User: What chemical problem does this site on PatD, the heterocyst frequency control protein from Oscillatoriales, pose for a binder?

Model: The site is mostly helical and mixes hydrophobic side chains with lysines, glutamines and serines. A binder must cover the greasy parts without burying polar groups that lack partners. All structures and binding effects here are computed by a model, not measured in a laboratory.

User: These are the target and the starting 90-residue minibinder.

Target: MLPEIHRQHYQRLYELLERLRQIALPETIPDRATLSKALPEVWQFFQEKILSLPADELDRQTASRVQSYQIEMHKQLKLLDTDVMFLQASRQPATIQQRQAQLGDRIKTLMGYCEAVLGSEE

Binder: GRNLLPEPSDLGEDDFHAFEHAAFDEDGKLNANVTFATRDGNKLTFSEIKITEEADSDDDEDIEKDLIKALEFLKEVSEKELEKYKKKKQ

Folding the sequences together gives this model.
């Protein structure tokens, strides 16, 4: 079971990812300035508030599970950088829609990892 | 009921992890990197090696070759880092 500070930070990351998804998936072309600001804010929070969490206080099994998700989240964030880069360079509506779908799927995966760390059980 | 959850990397309990990534952006610039994650008890450390190459390919047909070449190079980098990790662990 995660300490309260861990739970609060993963819940906050989930909220930031949901906001990023909403910014990136409008029915129209995304606002470049808003998107360019939002992704670095997610990265900053991940690095400063997730990767910095004191793992010493976790039992070994919990620490190992959390570390596995943090490794995957880091990978997905690197890929998300690429998704956003391709989306912002897209000019054709069909390409924009395809890139928005890919980006949205990746954000949902990241949000799912947050849920998995939080232990979404009945 | 339980929702279908995304699964983490299949590396499981491994103490050394490398993630190689390479792609051409819309400007034709090759963006390649490898991220390393090492576990030492409850401590997780990340590091990264970035490789950025100018798009100097004379032949667009060689895009797949360039990606494979970058990934092969990143594999060599990853193998060298694994060797360093193994020596440090001893």
């Amino acid at each position: 079971m995660l300490p309260e500070i861990h739970r609060q930070h993963y819940q906050r990351l989930y909220e930031l990812l949901e906001r990023l998804r909403q910014i990136a998936l409008p029915e129209t072309i995304p606002d470049r300035a808003t998107l360019s600001k939002a992704l670095p804010e997610v990265w900053q929070f991940f690095q400063e508030k997730i990767l910095s969490l004191p793992a010493d206080e976790l039992d070994r099994q919990t620490a190992s599970r959390v570390q596995s998700y943090q490794i995957e989240m880091h990978k997905q964030l690197k890929l998300l950088d690429t998704d956003v880069m391709f989306l912002q360079a897209s000019r054709q509506p069909a390409t924009i829609q395809q890139r928005q779908a890919q980006l949205g799927d990746r954000i949902k995966t990241l949000m799912g990892y947050c849920e998995a760390v939080l232990g979404s059980e009945e | 009921g339980r929702n279908l959850l995304p699964e983490p990397s299949d590396l499981g309990e491994d103490d050394f992890h490398a993630f190689e990534h390479a792609a051409f952006d819309e400007d034709g610039k090759l963006n390649a990197n490898v991220t390393f994650a090492t576990r030492d008890g409850n401590k997780l450390t990340f590091s990264e090696i970035k490789i950025t190459e100018e798009a100097d390919s004379d032949d667009d047909e060689d895009i797949e070759k360039d990606l494979i070449k970058a990934l092969e190079f990143l594999k060599e980098v990853s193998e060298k880092e694994l060797e360093k990790y193994k020596k440090k662990k001893q």

Each mutant is compared with the parent, the best binder so far. What does R2→Y with E26→Q do?

Model: The pair is predicted to leave binding essentially unchanged, so neither is kept. Binder position 2 trades a salt bridge with target E121 for packing on target F86, while position 26 lets go of target A89. Gains and losses may cancel.

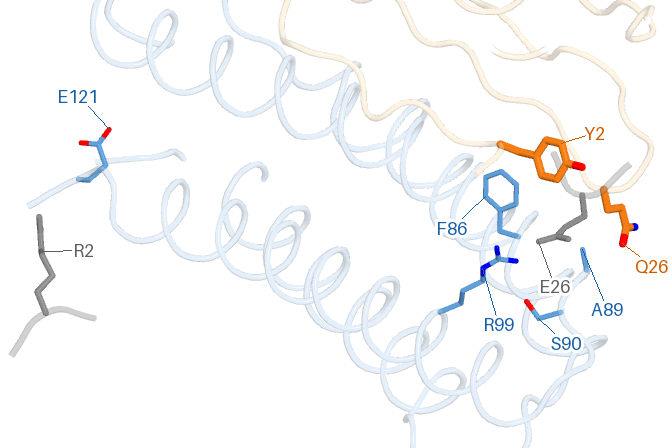
R2→Y and E26→Q near target F86, A89 and E121, with old side chains gray, new ones orange and target residues blue. Only one of the repeated predictions is pictured each time, with dashes for its possible hydrogen bonds; the text goes by what most predictions agree on, which may be fewer bonds.

User: What about N42→R?

Model: It is predicted to destabilize the complex severely. In a binder loop, N42 hydrogen-bonds to the target backbone at A55 and L58, and its own backbone bonds to target Q67. The mutant has no reliable docking arrangement, perhaps because long arginine cannot replace a short amide at such close range.

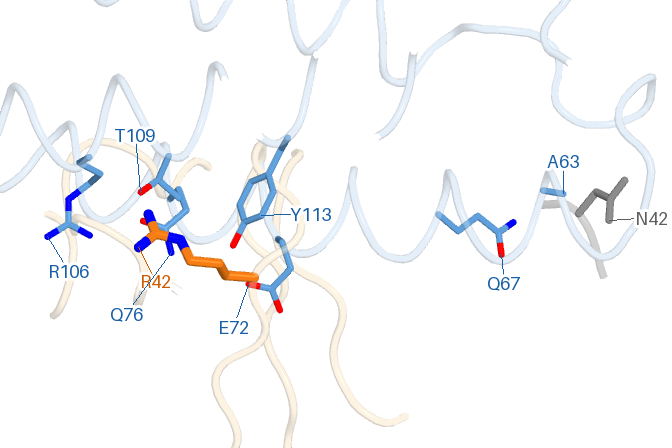
N42→R overlaid on the parent complex, near target A63 and Q67.

User: And L4→M with Y85→W?

Model: Together they are expected to enhance affinity, and this mutant becomes the parent. Neither binder position, in the first strand and the helix respectively, touches the target steadily before or after, so contacts do not explain the gain.

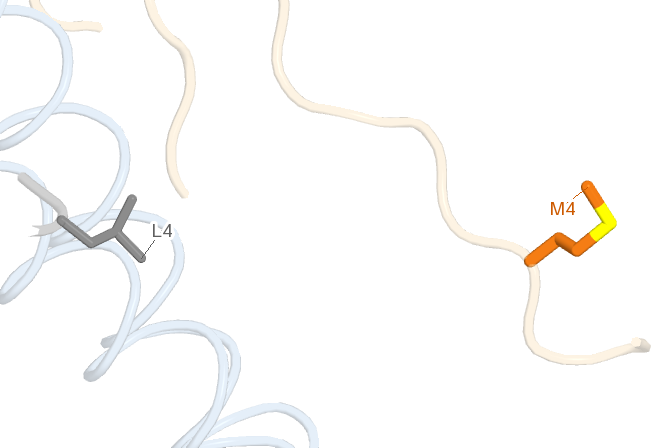
L4→M, with no target residue close enough to draw.

User: How does H21→E with F73→K fare?

Model: This mutant is predicted to impair binding and is dropped. Binder H21, in the second strand, hydrogen-bonds to the backbone of target K78; glutamate instead rests against K78 and bonds to target T82. Binder position 73 makes no steady target contact, but replacing a helix phenylalanine with a charge could disturb the fold. Either mutation may be responsible.

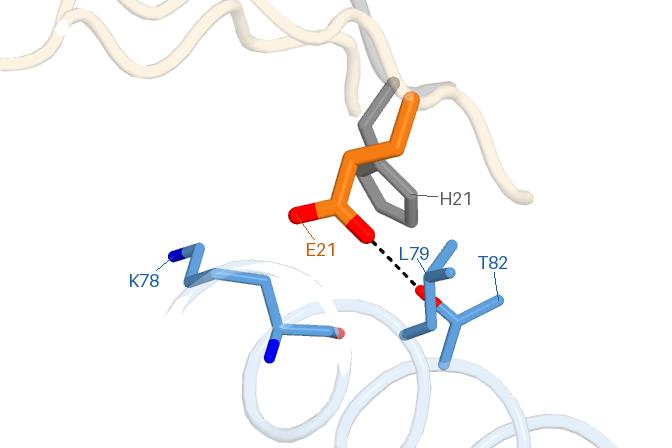
H21→E beside target K78, L79 and T82.

User: What happens with N3→L and H21→M?

Model: They are predicted to stabilize the complex, and both enter the parent. The binder shifts, and L3 meets target T82 and F86, where asparagine had no lasting contact. M21 exchanges the histidine's hydrogen bond for packing against target K78 and L79. Added nonpolar coverage plausibly helps, though neither mutation can be credited alone.

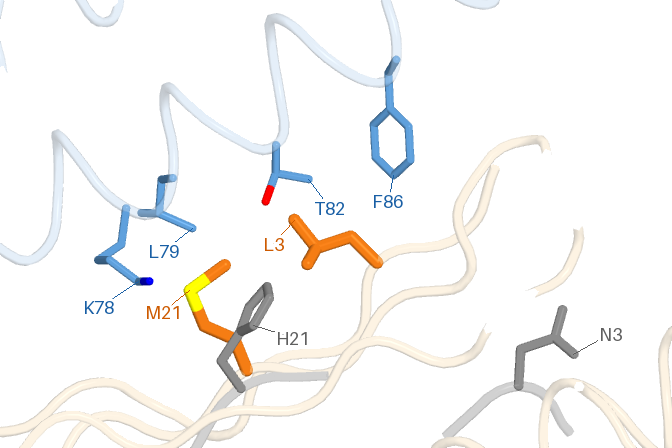
N3→L and H21→M with target K78, L79, T82 and F86.

User: What does S9→N change?

Model: Expected affinity stays about level, and the parent stands. The binder's loop serine only grazes target K75, and asparagine finds no regular partner. Peripheral contacts from binder L11, D25 and E26 also lapse, suggesting they contribute little.

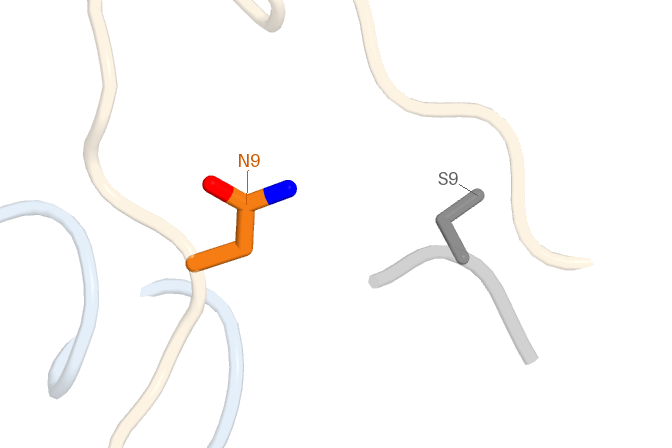
S9→N, with no target residue in drawing range.

User: How about R39→I with F46→Y?

Model: A large reduction in affinity is expected. Binder R39, in the third strand, hydrogen-bonds to the side chain and backbone of target S64, which isoleucine cannot do. Binder F46, in the fourth, sits against target L51, I71 and H74, where a hydroxyl may be hard to accommodate. The model cannot place this mutant dependably, and either change could be the cause.

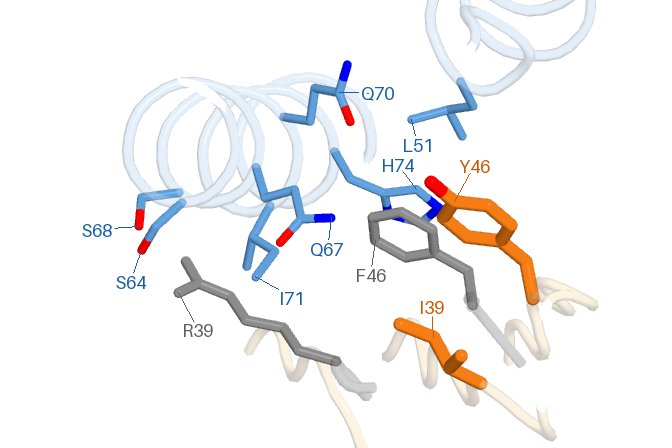
R39→I and F46→Y overlaid on the parent complex, near target L51, S64, I71 and H74.

User: And R2→K with F19→L?

Model: Binding is predicted to be impaired, so the parent stays. Binder position 2 loses only a glancing touch on target F86. Binder F19 spans target K75 and L79, whereas leucine reaches just K75. Reduced coverage is a plausible cause, though the lysine may contribute.

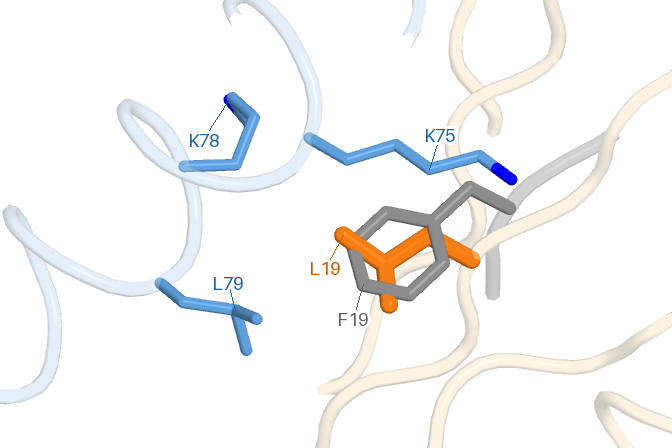
F19→L beside target K75, K78 and L79.

User: What if R2→K comes with L11→K?

Model: That pair is predicted to destabilize the complex and is set aside. Binder K2 brushes target F86 as arginine does. Loop residue L11 lies against target S68 and E72, and lysine there holds neither. This loss may matter, but R2→K appears in both mutants and cannot be cleared.

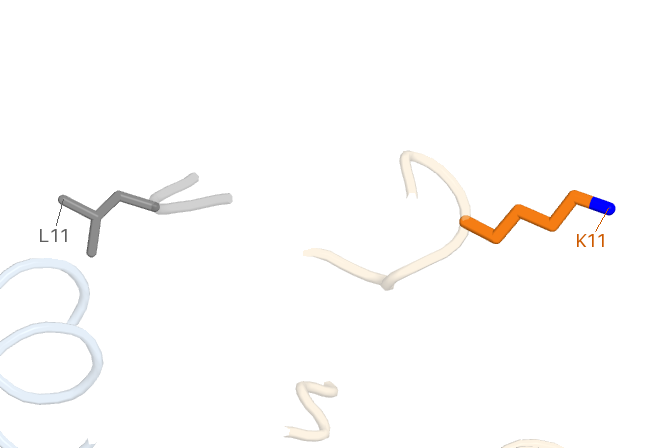
L11→K, with no target residue near enough to show.

User: What does H17→R do alone?

Model: It is expected to reduce affinity sharply. Arginine still touches target I71, as histidine does, but the binder shifts, and its F19 leaves target L79 and picks up I71. A compact ring probably fits this spot better than a long, charged chain.

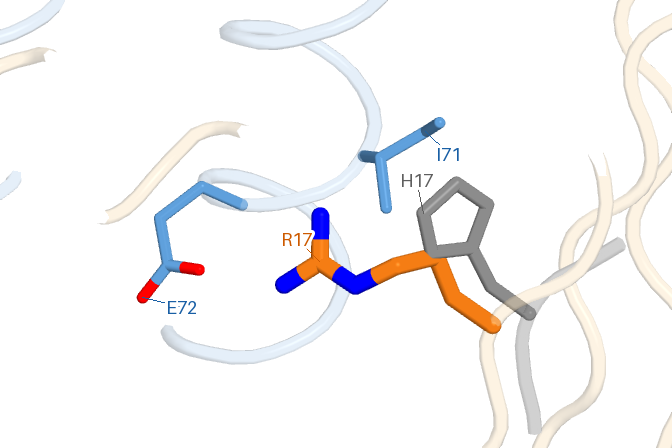
H17→R next to target I71 and E72.

User: What about F19→Y with L44→M?

Model: These are predicted to impair binding greatly. Binder Y19 gains a hydrogen bond to target H74 but loses L79. M44 keeps the leucine's contacts with target Q67 and I71 and adds Q70. Meanwhile the binder moves, and the bond from its N42 backbone to Q67 disappears. The new contacts apparently cannot compensate for the altered fit.

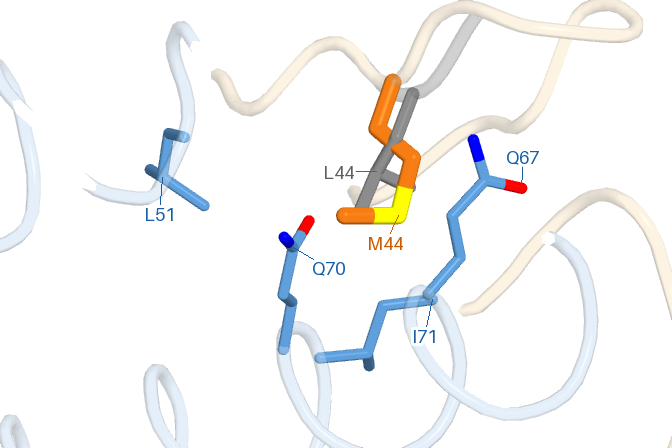
L44→M among target L51, Q67, Q70 and I71.

User: And G1→M with F46→V?

Model: The complex is predicted to be strongly destabilized, and no trustworthy arrangement emerges. Binder G1 merely skims target F86, so suspicion falls on F46→V, although it is not isolated. Valine is probably too small to bridge target L51, I71 and H74.

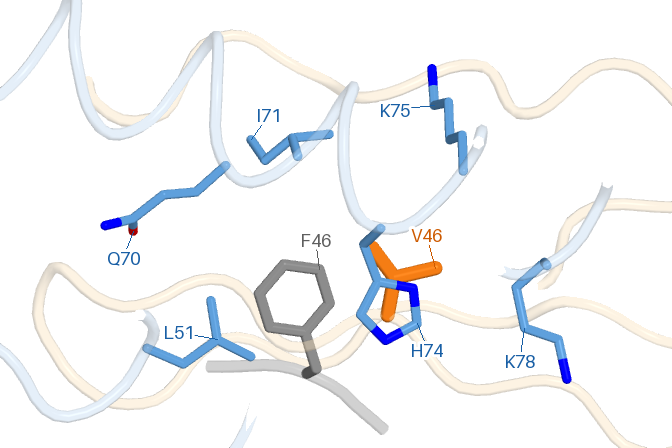
F46→V overlaid on the parent complex, near target L51, I71 and H74.

User: How do N33→R and R39→K fare?

Model: They are expected to reduce affinity drastically, leaving the binder's placement uncertain. Binder N33 lies just within reach of target K78, which could repel arginine. Lysine at binder position 39 preserves the charge but lacks arginine's broad hydrogen-bonding group for target S64. Either could matter.

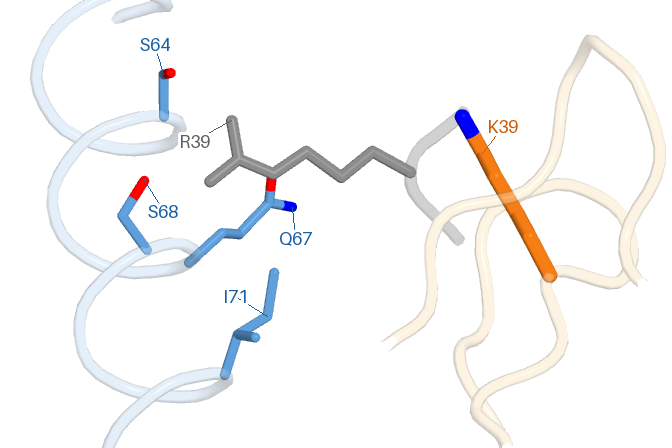
R39→K overlaid on the parent complex, near target S64, Q67, S68 and I71.

User: What about R39→N by itself?

Model: Binding is predicted to be heavily impaired. Asparagine bonds to target Q67 instead of S64, and the binder shifts, its N42 making new contacts along target P54, A55 and D56. This single mutation suggests that arginine's reach and bonding geometry help position the binder.

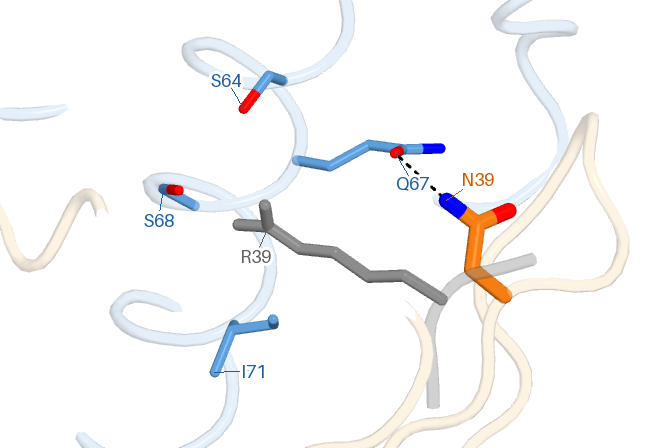
R39→N with target S64, Q67, S68 and I71.

User: And A37→I?

Model: It is predicted to destabilize the complex markedly, with no convincing bound structure. Binder A37 sits against target I71, which binder H17, L44 and F46 also contact. A branched side chain probably overfills this crowded spot, however suitable its hydrophobicity.

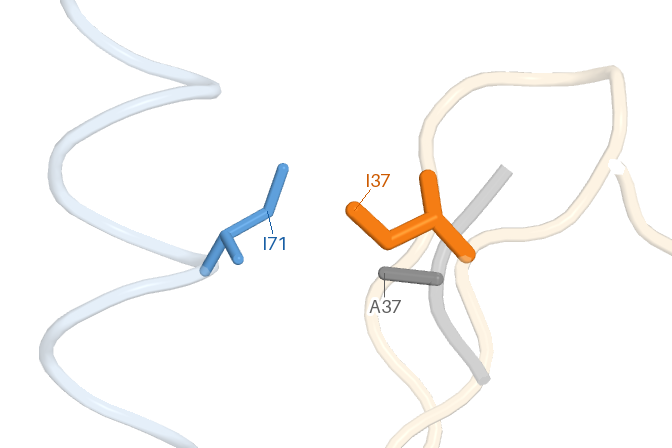
A37→I overlaid on the parent complex, beside target I71.

User: What does A23→Y do?

Model: Tyrosine is predicted to improve binding and is carried forward. In the binder's second strand, alanine hardly reaches target F86, while the ring lies against target T82 and M85. It seems to fill available space, outweighing the lost contact between binder L11 and target S68.

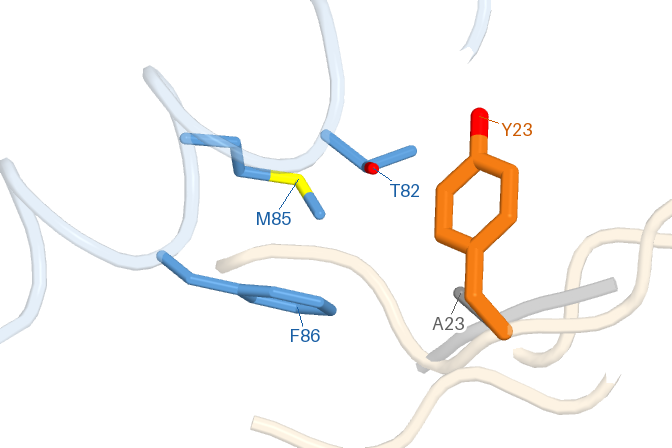
A23→Y with target T82, M85 and F86.

User: And L5→R with F24→I?

Model: No appreciable change in affinity is expected, so the parent remains. Binder position 5 loses its packing on target L79, and position 24 stays at the fringe of target M85 and F86. New contacts from binder L11 and G12 to target S68 may offset the loss.

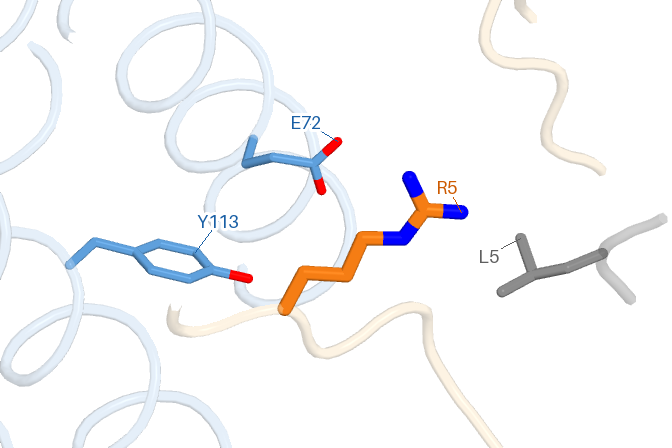
L5→R near target E72 and Y113.

User: Which design comes out best overall?

Model: The one carrying N3→L, L4→M, H21→M, A23→Y and Y85→W. It is predicted to improve binding greatly over the start, with a confidently modelled interface.

Final binder: GRLMLPEPSDLGEDDFHAFEMAYFDEDGKLNANVTFATRDGNKLTFSEIKITEEADSDDDEDIEKDLIKALEFLKEVSEKELEKWKKKKQ

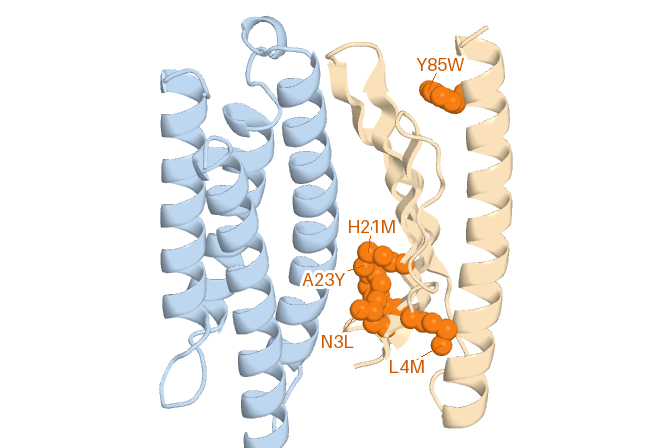
The whole final complex, with the target pale blue, the binder pale orange and side chains that differ from the start as orange spheres.

User: So what does this target want from a binder?

Model: The predictions favor a closely fitted core around target I71: a small alanine at binder position 37 and a compact histidine at 17. Beside them, binder F19, L44 and F46 appear worth keeping, although they change only in paired mutants. At the polar end, the model favors binder R39 bonding to target S64 and S68, and N42 bonding to the target backbone at A55.

Room for predicted gains lies along target K78, L79, T82, M85 and F86. That stretch suits nonpolar or aromatic side chains: binder Y23, and L3 and M21 as a pair. The predictions argue against enlarging position 37, replacing R39, or putting arginine at 17 or 42. An extra hydrogen bond is unlikely to be worth disturbing that fit.